Interviewer: The target is a UPF0033 domain-containing protein from Alphaproteobacteria, possibly just one domain of it: MSEETLDCIGLLCPLPVLRARKRLLALPAGTILAVQASDPMAAIDLPHFCAEAGHDFLGELQGAGFTTYRIRRNAT

The starting binder is a nanobody, numbered sequentially along its chain: QVQLVESGGGSAQPGGSLRLSCAVSGSTSNIYYMGWFRQAPGKQRELVARILRVYNSENYADSVKGRFTISRDNGWNTVYLQSNSLKPEDSAVYYCNVFDLSSDGYSYDSYWGQGTQVTVSS

Modelled complex:
């Protein structure tokens, strides 16, 4: 199992979703992508993206000035 | 081509109000948000307020919460910023912004107006 980090600190939504979508397409199924974002709308935008794309939204962890959102790439 | 034209800027006294308008013309694909940014001299352009179409929700900078209200018409052809309880630190050029996702959903265009000056006397 692998986990990769995507730095989206300072980017306004939907940019974190667009970046995450592109990165997830290039990763093997089951890979965890940790998206770091500072736009508070990412707390809504990233789970919404996961529901639409069929990825697992694993949760969020608050950091210093940003939040980390963990997403597991689906099988498809 | 999408064009944005701001109006409604001007001078105000502290505690006063201004209503900014932005007329959007041209063909958009899939608007993600419409909003207002501002830039004071020597500072970076900062988000003031936006309406996210997908969520039909509003997002404000902390510095303007409770004082500014963003709204739009039903057709997404005009976005407004009602700026109440104005302070000298609100003085800036205000820019209208439309963030438009491409029809394929993988790219975007961000459109900006020319800006309208808001000056709040000290």
């Amino acid at each position: 199992m692998s986990e990769e980090t995507l730095d989206c600190i300072g980017l306004l939504c939907p940019l974190p979703v667009l970046r995450a979508r592109k990165r997830l397409l290039a990763l093997p199924a089951g890979t965890i992508l940790a998206v770091q974002a500072s736009d508070p709308m990412a707390a809504i935008d990233l789970p919404h993206f996961c529901a639409e794309a069929g990825h697992d939204f694993l949760g969020e962890l608050q950091g210093a000035g940003f939040t980390t959102y963990r997403i597991r790439r689906n099988a498809t | 081509q999408v064009q944005l034209v701001e109006s409604g800027g001007g001078s105000a006294q502290p505690g006063g109000s201004l209503r900014l308008s932005c007329a959007v013309s041209g063909s958009t694909s899939n608007i993600y948000y419409m909003g207002w940014f501002r830039q004071a001299p020597g500072k970076q352009r900062e988000l003031v307020a936006r309406i996210l179409r997908v969520y039909n929700s509003e997002n404000y900078a902390d510095s303007v919460k409770g004082r500014f209200t963003i709204s739009r018409d039903n057709g997404w052809n005009t976005v407004y910023l009602q700026s109440n309880s104005l302070k000298p630190e609100d003085s800036a050029v205000y820019y209208c912004n439309v963030f438009d996702l491409s029809s394929d959903g993988y790219s975007y265009d961000s459109y900006w107006g020319q800006g309208t000056q808001v000056t709040v006397s000290s």

Where does it sit?

Designer: Across the target's loop residues L12, C13, P14 and D39 and nearby helical residues, including L18, R21, M41, D45 and H48. Every structure and outcome here is a model's prediction, not a laboratory measurement.

Interviewer: The first trial pairs R50->L with F99->V. In CDR2, R50 salt-bridges target D39 and hydrogen-bonds to C13's backbone; in CDR3, F99 packs against target P14 and L15. Is affinity likely to rise or fall?

Designer: Likely to fall sharply. The model cannot place the binder confidently. Losing the charge pair or the ring could be responsible.

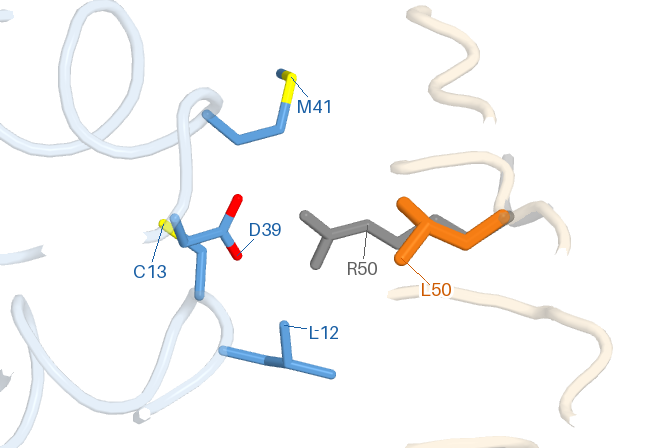
R50->L overlaid on the earlier pose near L12, C13, D39 and M41, with the old side chain gray, the new orange and target residues blue. The close-ups each come from a single predicted structure, whose polar contacts are dashed; some don't hold up in repeat predictions, and the text doesn't count them.

Interviewer: CDR2's L52 rests against target M41. Does L52->F make a better binder?

Designer: Yes, a better predicted binder, and the new running best. F52 still meets M41, though binder R50 loses its backbone hydrogen bond. A broad ring probably covers methionine better.

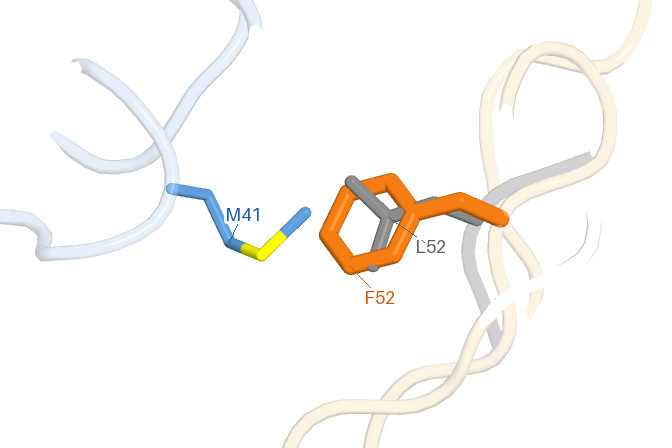
L52->F beside target M41.

Interviewer: R50 still pairs with target D39, and CDR3's L101 touches target L18. With R50->P and L101->K, is the binder less sticky?

Designer: Yes, predicted to be far less sticky, with no reliable pose. Proline removes the charge and may distort the strand, but the substitutions' effects are entangled.

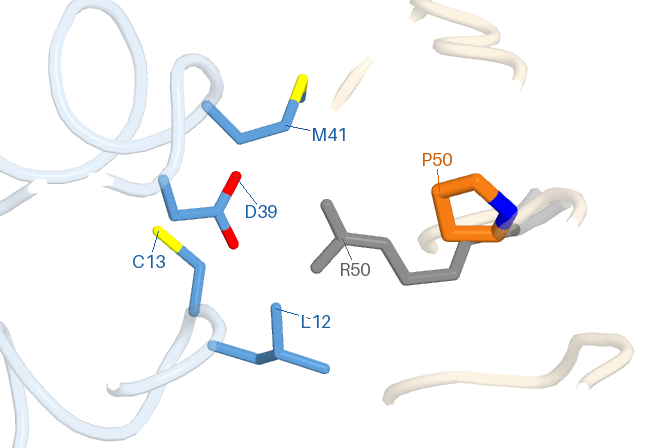
R50->P overlaid on the earlier pose near target D39 and M41.

Interviewer: CDR1's Y32 lies against target C13, P14 and D45, hydrogen-bonding to the last. Is Y32->D stronger?

Designer: No, far weaker in the prediction, and no convincing complex forms. Aspartate presumably sacrifices the ring's packing while repelling D45.

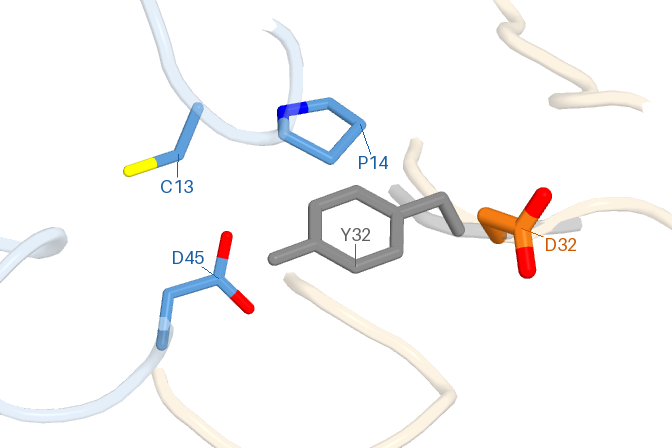
Y32->D overlaid on the earlier pose near target C13, P14 and D45.

Interviewer: Take F52->L, at target M41, with V54->R, where CDR2's valine grazes target H48. Would binding stay the same?

Designer: Yes, about the same in the model, so neither is kept. L52 retains M41, R50 regains its backbone bond, and R54 salt-bridges target D45 while packing and hydrogen-bonding with H48. Those additions may offset losing the phenylalanine.

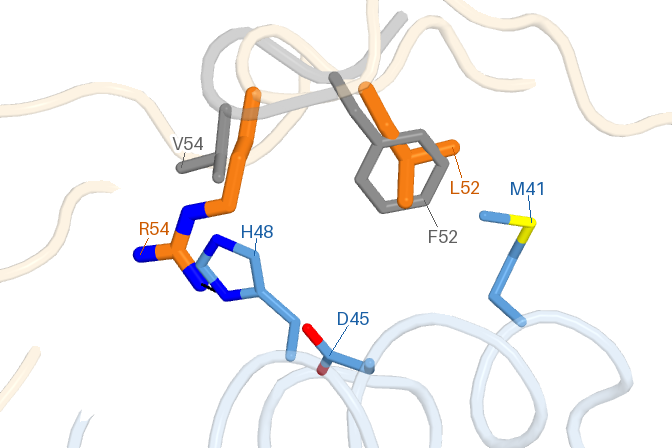
V54->R and F52->L with target M41, D45 and H48.

Interviewer: Does L101->P, at the contact with target L18, tighten or loosen the modelled complex?

Designer: It loosens it. P101 makes no lasting contact, although binder Y106 picks up target K22. Proline may be too short or restrictive for this loop.

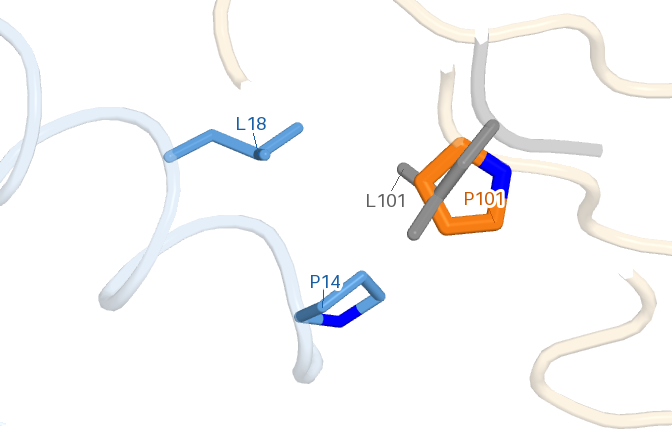
L101->P near target P14 and L18.

Interviewer: And L101->R, replacing that same leucine: affinity gained or lost?

Designer: Likely neither, so leucine stays. R101 salt-bridges target E52 but approaches the positive R21, and those effects may cancel. Binder F99 and Y108 also leave target L15, while Y108 gains P14.

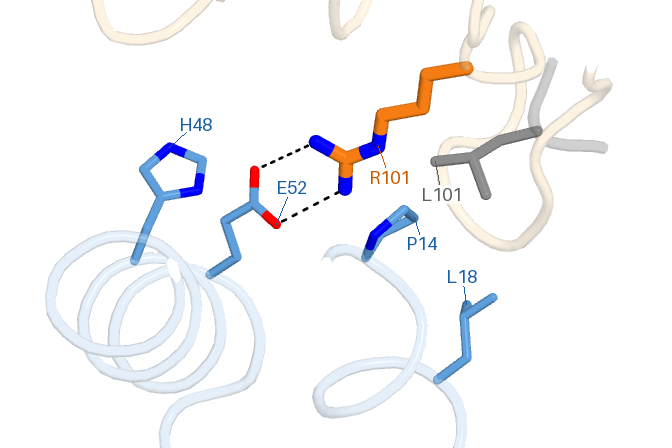
L101->R with target P14, L18, H48 and E52.

Interviewer: Y32 contacts target C13, P14 and D45; V54 brushes H48. Do Y32->W and V54->L beat the running best?

Designer: No, they make a poorer predicted binder. L54 packs against H48 and binder G105's backbone bonds to target R21, but W32 loses C13 and the D45 hydrogen bond. Tryptophan may fit awkwardly, though neither substitution is isolated.

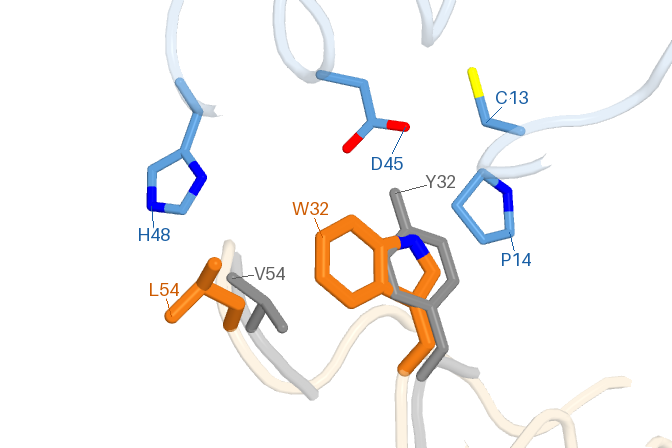
Y32->W and V54->L with target C13, P14, D45 and H48.

Interviewer: Does R50->E, at the salt bridge to target D39, reduce stickiness?

Designer: Yes, drastically, by prediction. No dependable pose emerges, plausibly because two negative charges would face each other.

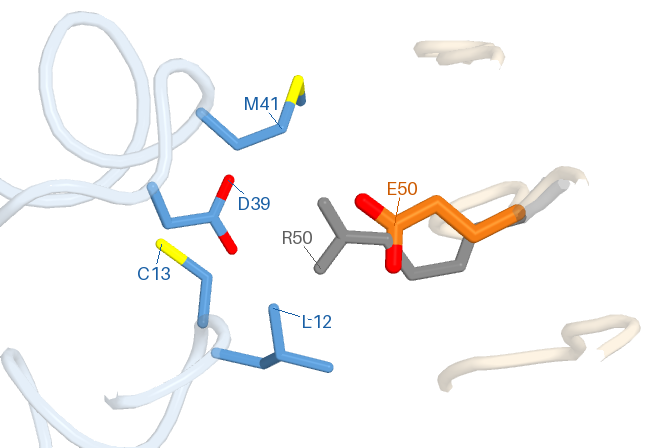
R50->E overlaid on the earlier pose near target D39 and M41.

Interviewer: CDR3's G105 only skims target L18 and R21. Is G105->S stronger?

Designer: No, it is expected to bind about as well, and glycine stays. Serine skims the same residues, apparently too small to add packing.

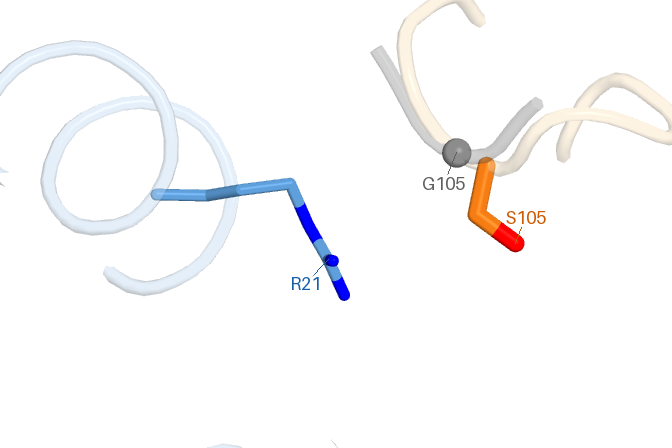
G105->S beside target R21.

Interviewer: With G105->Y replacing that lightly touching glycine, would binding remain the same?

Designer: No, predicted binding increases greatly, making this the running best. Y105 packs against target V17, L18, R21 and F49, probably filling a largely hydrophobic patch that small residues leave uncovered. Binder Y106 hydrogen-bonds to R21, L101 moves from L18 to P14, and F99 and Y108 release L15.

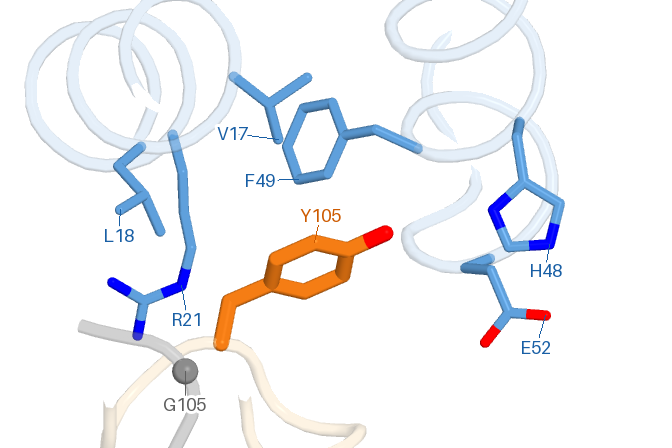
G105->Y among target V17, L18, R21 and F49.

Interviewer: L101 now touches target P14, and Y105 covers that patch. Do L101->K and Y105->Q tighten or loosen things?

Designer: They loosen the modelled complex. K101 hardly reaches target E52, and Q105 holds no steady contact. Binder Y106 trades its R21 bond for E52 and takes over V17 and F49, seemingly without replacing the packing lost at both positions.

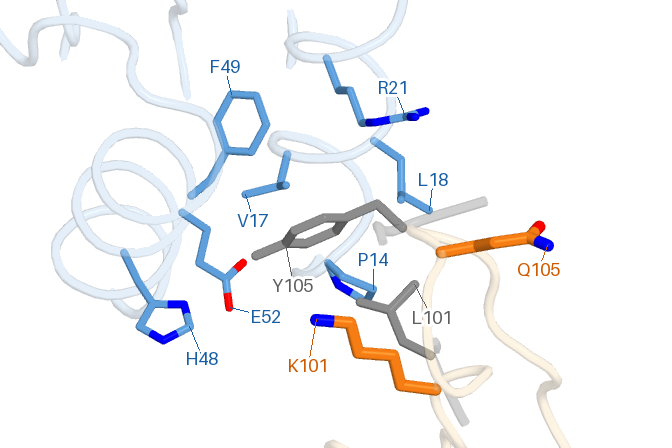
Y105->Q and L101->K near target P14, V17, L18, R21, F49 and E52.

Interviewer: Consider Y32->F, at target C13, P14 and D45, with S57->A, where CDR2's serine grazes target M41. Is affinity likely to change?

Designer: It is likely to rise, and both enter the running best. F32 keeps C13 and P14 without the D45 contacts; A57 still only grazes M41. The hydroxyl looks dispensable, but the contacts don't explain the gain or say which substitution earns it.

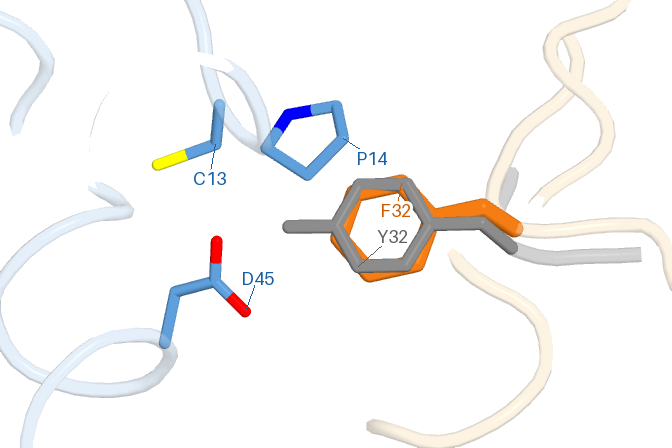
Y32->F with target C13, P14 and D45.

Interviewer: F52 rests on target M41, and F99 on P14. Do F52->L and F99->L give a better binder?

Designer: No, a much poorer one in the model. Both leucines keep those partners, but binder Y55 loses target D45 and H48, despite new contacts from binder F32 and V54. The smaller side chains together may let the nanobody shift.

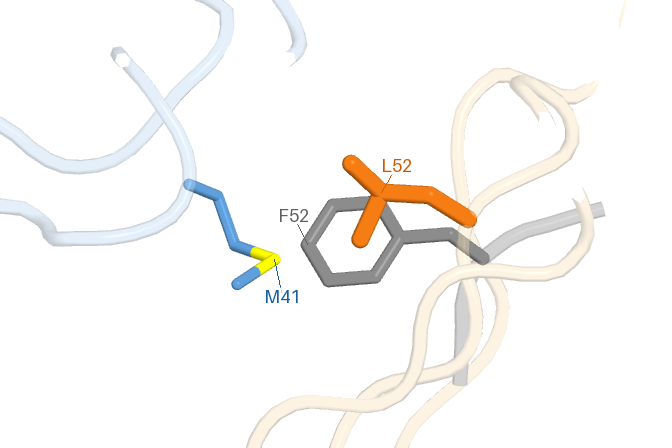
F52->L beside target M41.

Interviewer: CDR3's D104 just brushes target R21. Is the D104->E variant less sticky?

Designer: Yes, predicted to be less sticky. E104 finds no stable partner, and neighbouring Y105 loses target V17, L18 and R21, though Y108 regains L15. The longer side chain may unsettle the loop.

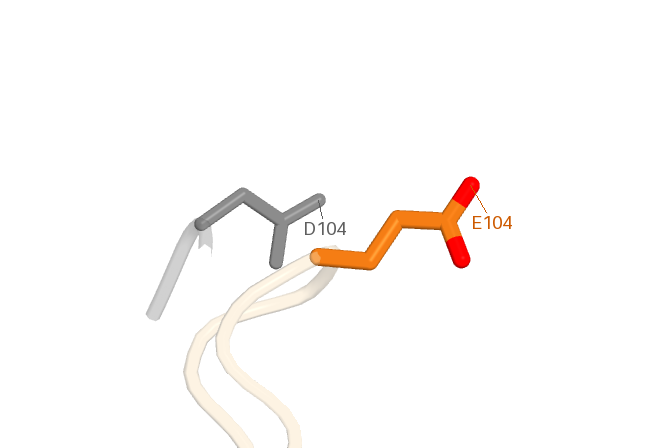
D104->E, with no target residue close enough to be drawn.

Interviewer: F32 lies against target C13 and P14. Is F32->Q stronger?

Designer: No, far weaker, the model suggests. Q32 keeps no steady contact. Binder Y33 takes P14 from L101, V54 gains target I44 and H48, and Y55 loses D45. The ring may have braced the surrounding interface.

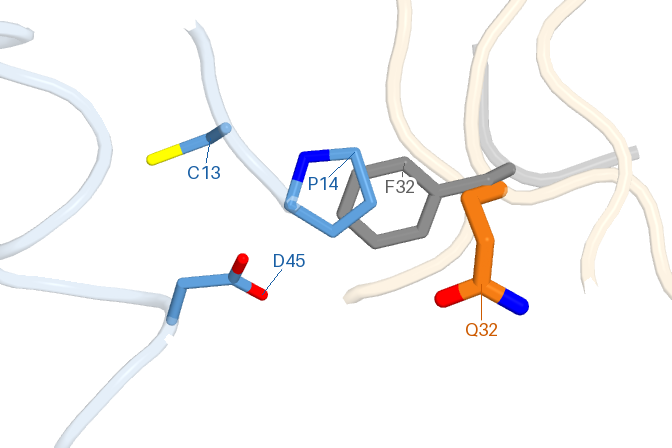
F32->Q near target C13, P14 and D45.

Interviewer: Would F32->R, at that same C13 and P14 contact, leave binding unchanged?

Designer: No, computed binding drops steeply. R32 salt-bridges target D45, but binder Y55 loses D45 and H48. Arginine may compete with Y55 while abandoning the ring's packing, and small gains elsewhere don't compensate.

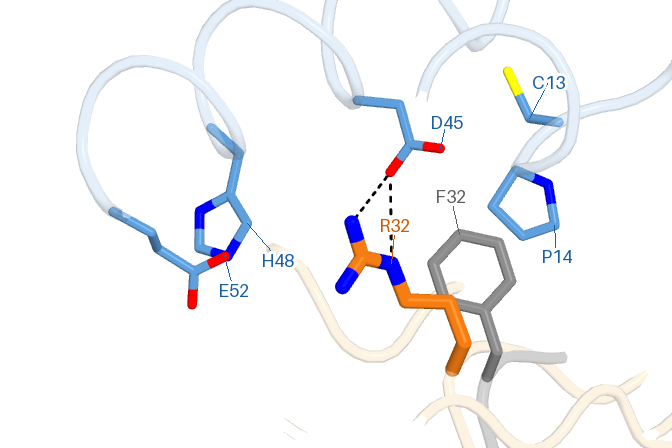
F32->R with target C13, P14, D45, H48 and E52.

Interviewer: Does R50->K, at the bridge to target D39, tighten or loosen the complex?

Designer: It loosens it severely in the model, leaving no trustworthy pose. Charge alone seems insufficient; arginine's reach and flat, multiply hydrogen-bonding tip probably matter.

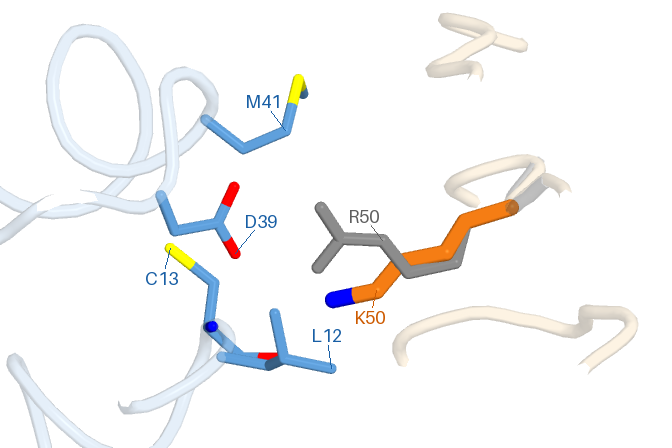
R50->K overlaid on the earlier pose near target D39 and M41.

Interviewer: Is F32->T, replacing the ring against target C13 and P14, likely to gain or lose affinity?

Designer: Likely to lose a great deal. T32 has no persistent contact, presumably being too short to span that surface.

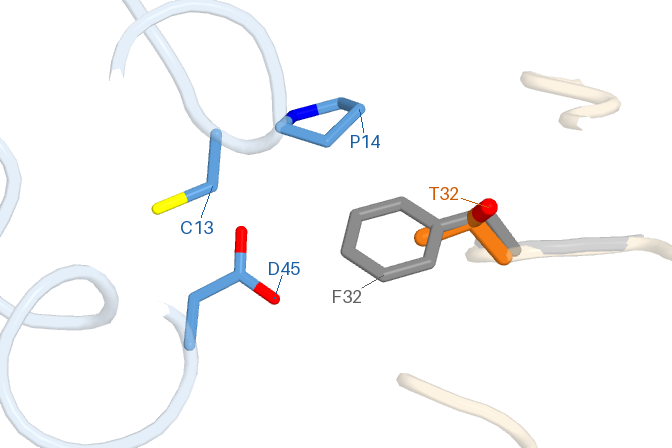
F32->T near target C13, P14 and D45.

Interviewer: Which design is best overall?

Designer: The one carrying Y32->F, L52->F, S57->A and G105->Y, predicted to bind far better than the start, with a confidently modelled interface: QVQLVESGGGSAQPGGSLRLSCAVSGSTSNIFYMGWFRQAPGKQRELVARIFRVYNAENYADSVKGRFTISRDNGWNTVYLQSNSLKPEDSAVYYCNVFDLSSDYYSYDSYWGQGTQVTVSS

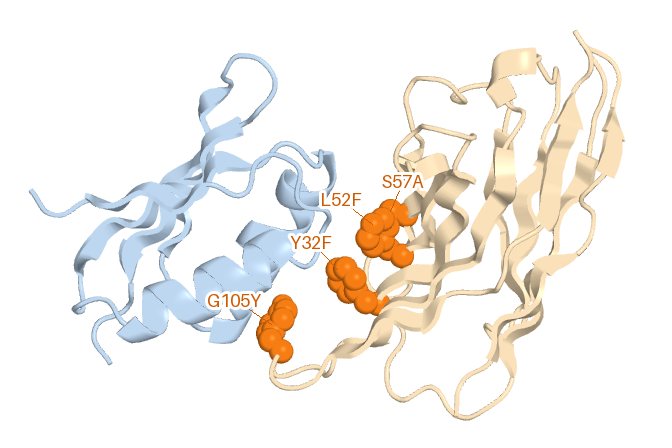
The final complex, target pale blue and binder pale orange, with side chains that differ from the start as orange spheres.

Interviewer: What does this target want from a binder?

Designer: The predictions favor aromatic packing around one precise salt bridge. That means binder R50 opposite target D39, a phenylalanine or tyrosine ring at 32 against C13 and P14, and F52 over M41. They strongly favor Y105 against target V17, L18, R21 and F49; in the final model it also hydrogen-bonds to E52.

Binder Y55 holds target I44, D45 and H48, while F37 meets L12, N59 meets M41, F99 and L101 meet P14, and Y108 meets L18. Of those, only F99 and L101 are varied, so the rest are supported by contacts alone.

The predictions disfavor replacing R50, even with lysine, putting non-aromatic polar or charged residues at 32, placing proline at 101, and lengthening D104 to glutamate. A new salt bridge does not by itself improve the modelled binding, particularly when it costs existing packing.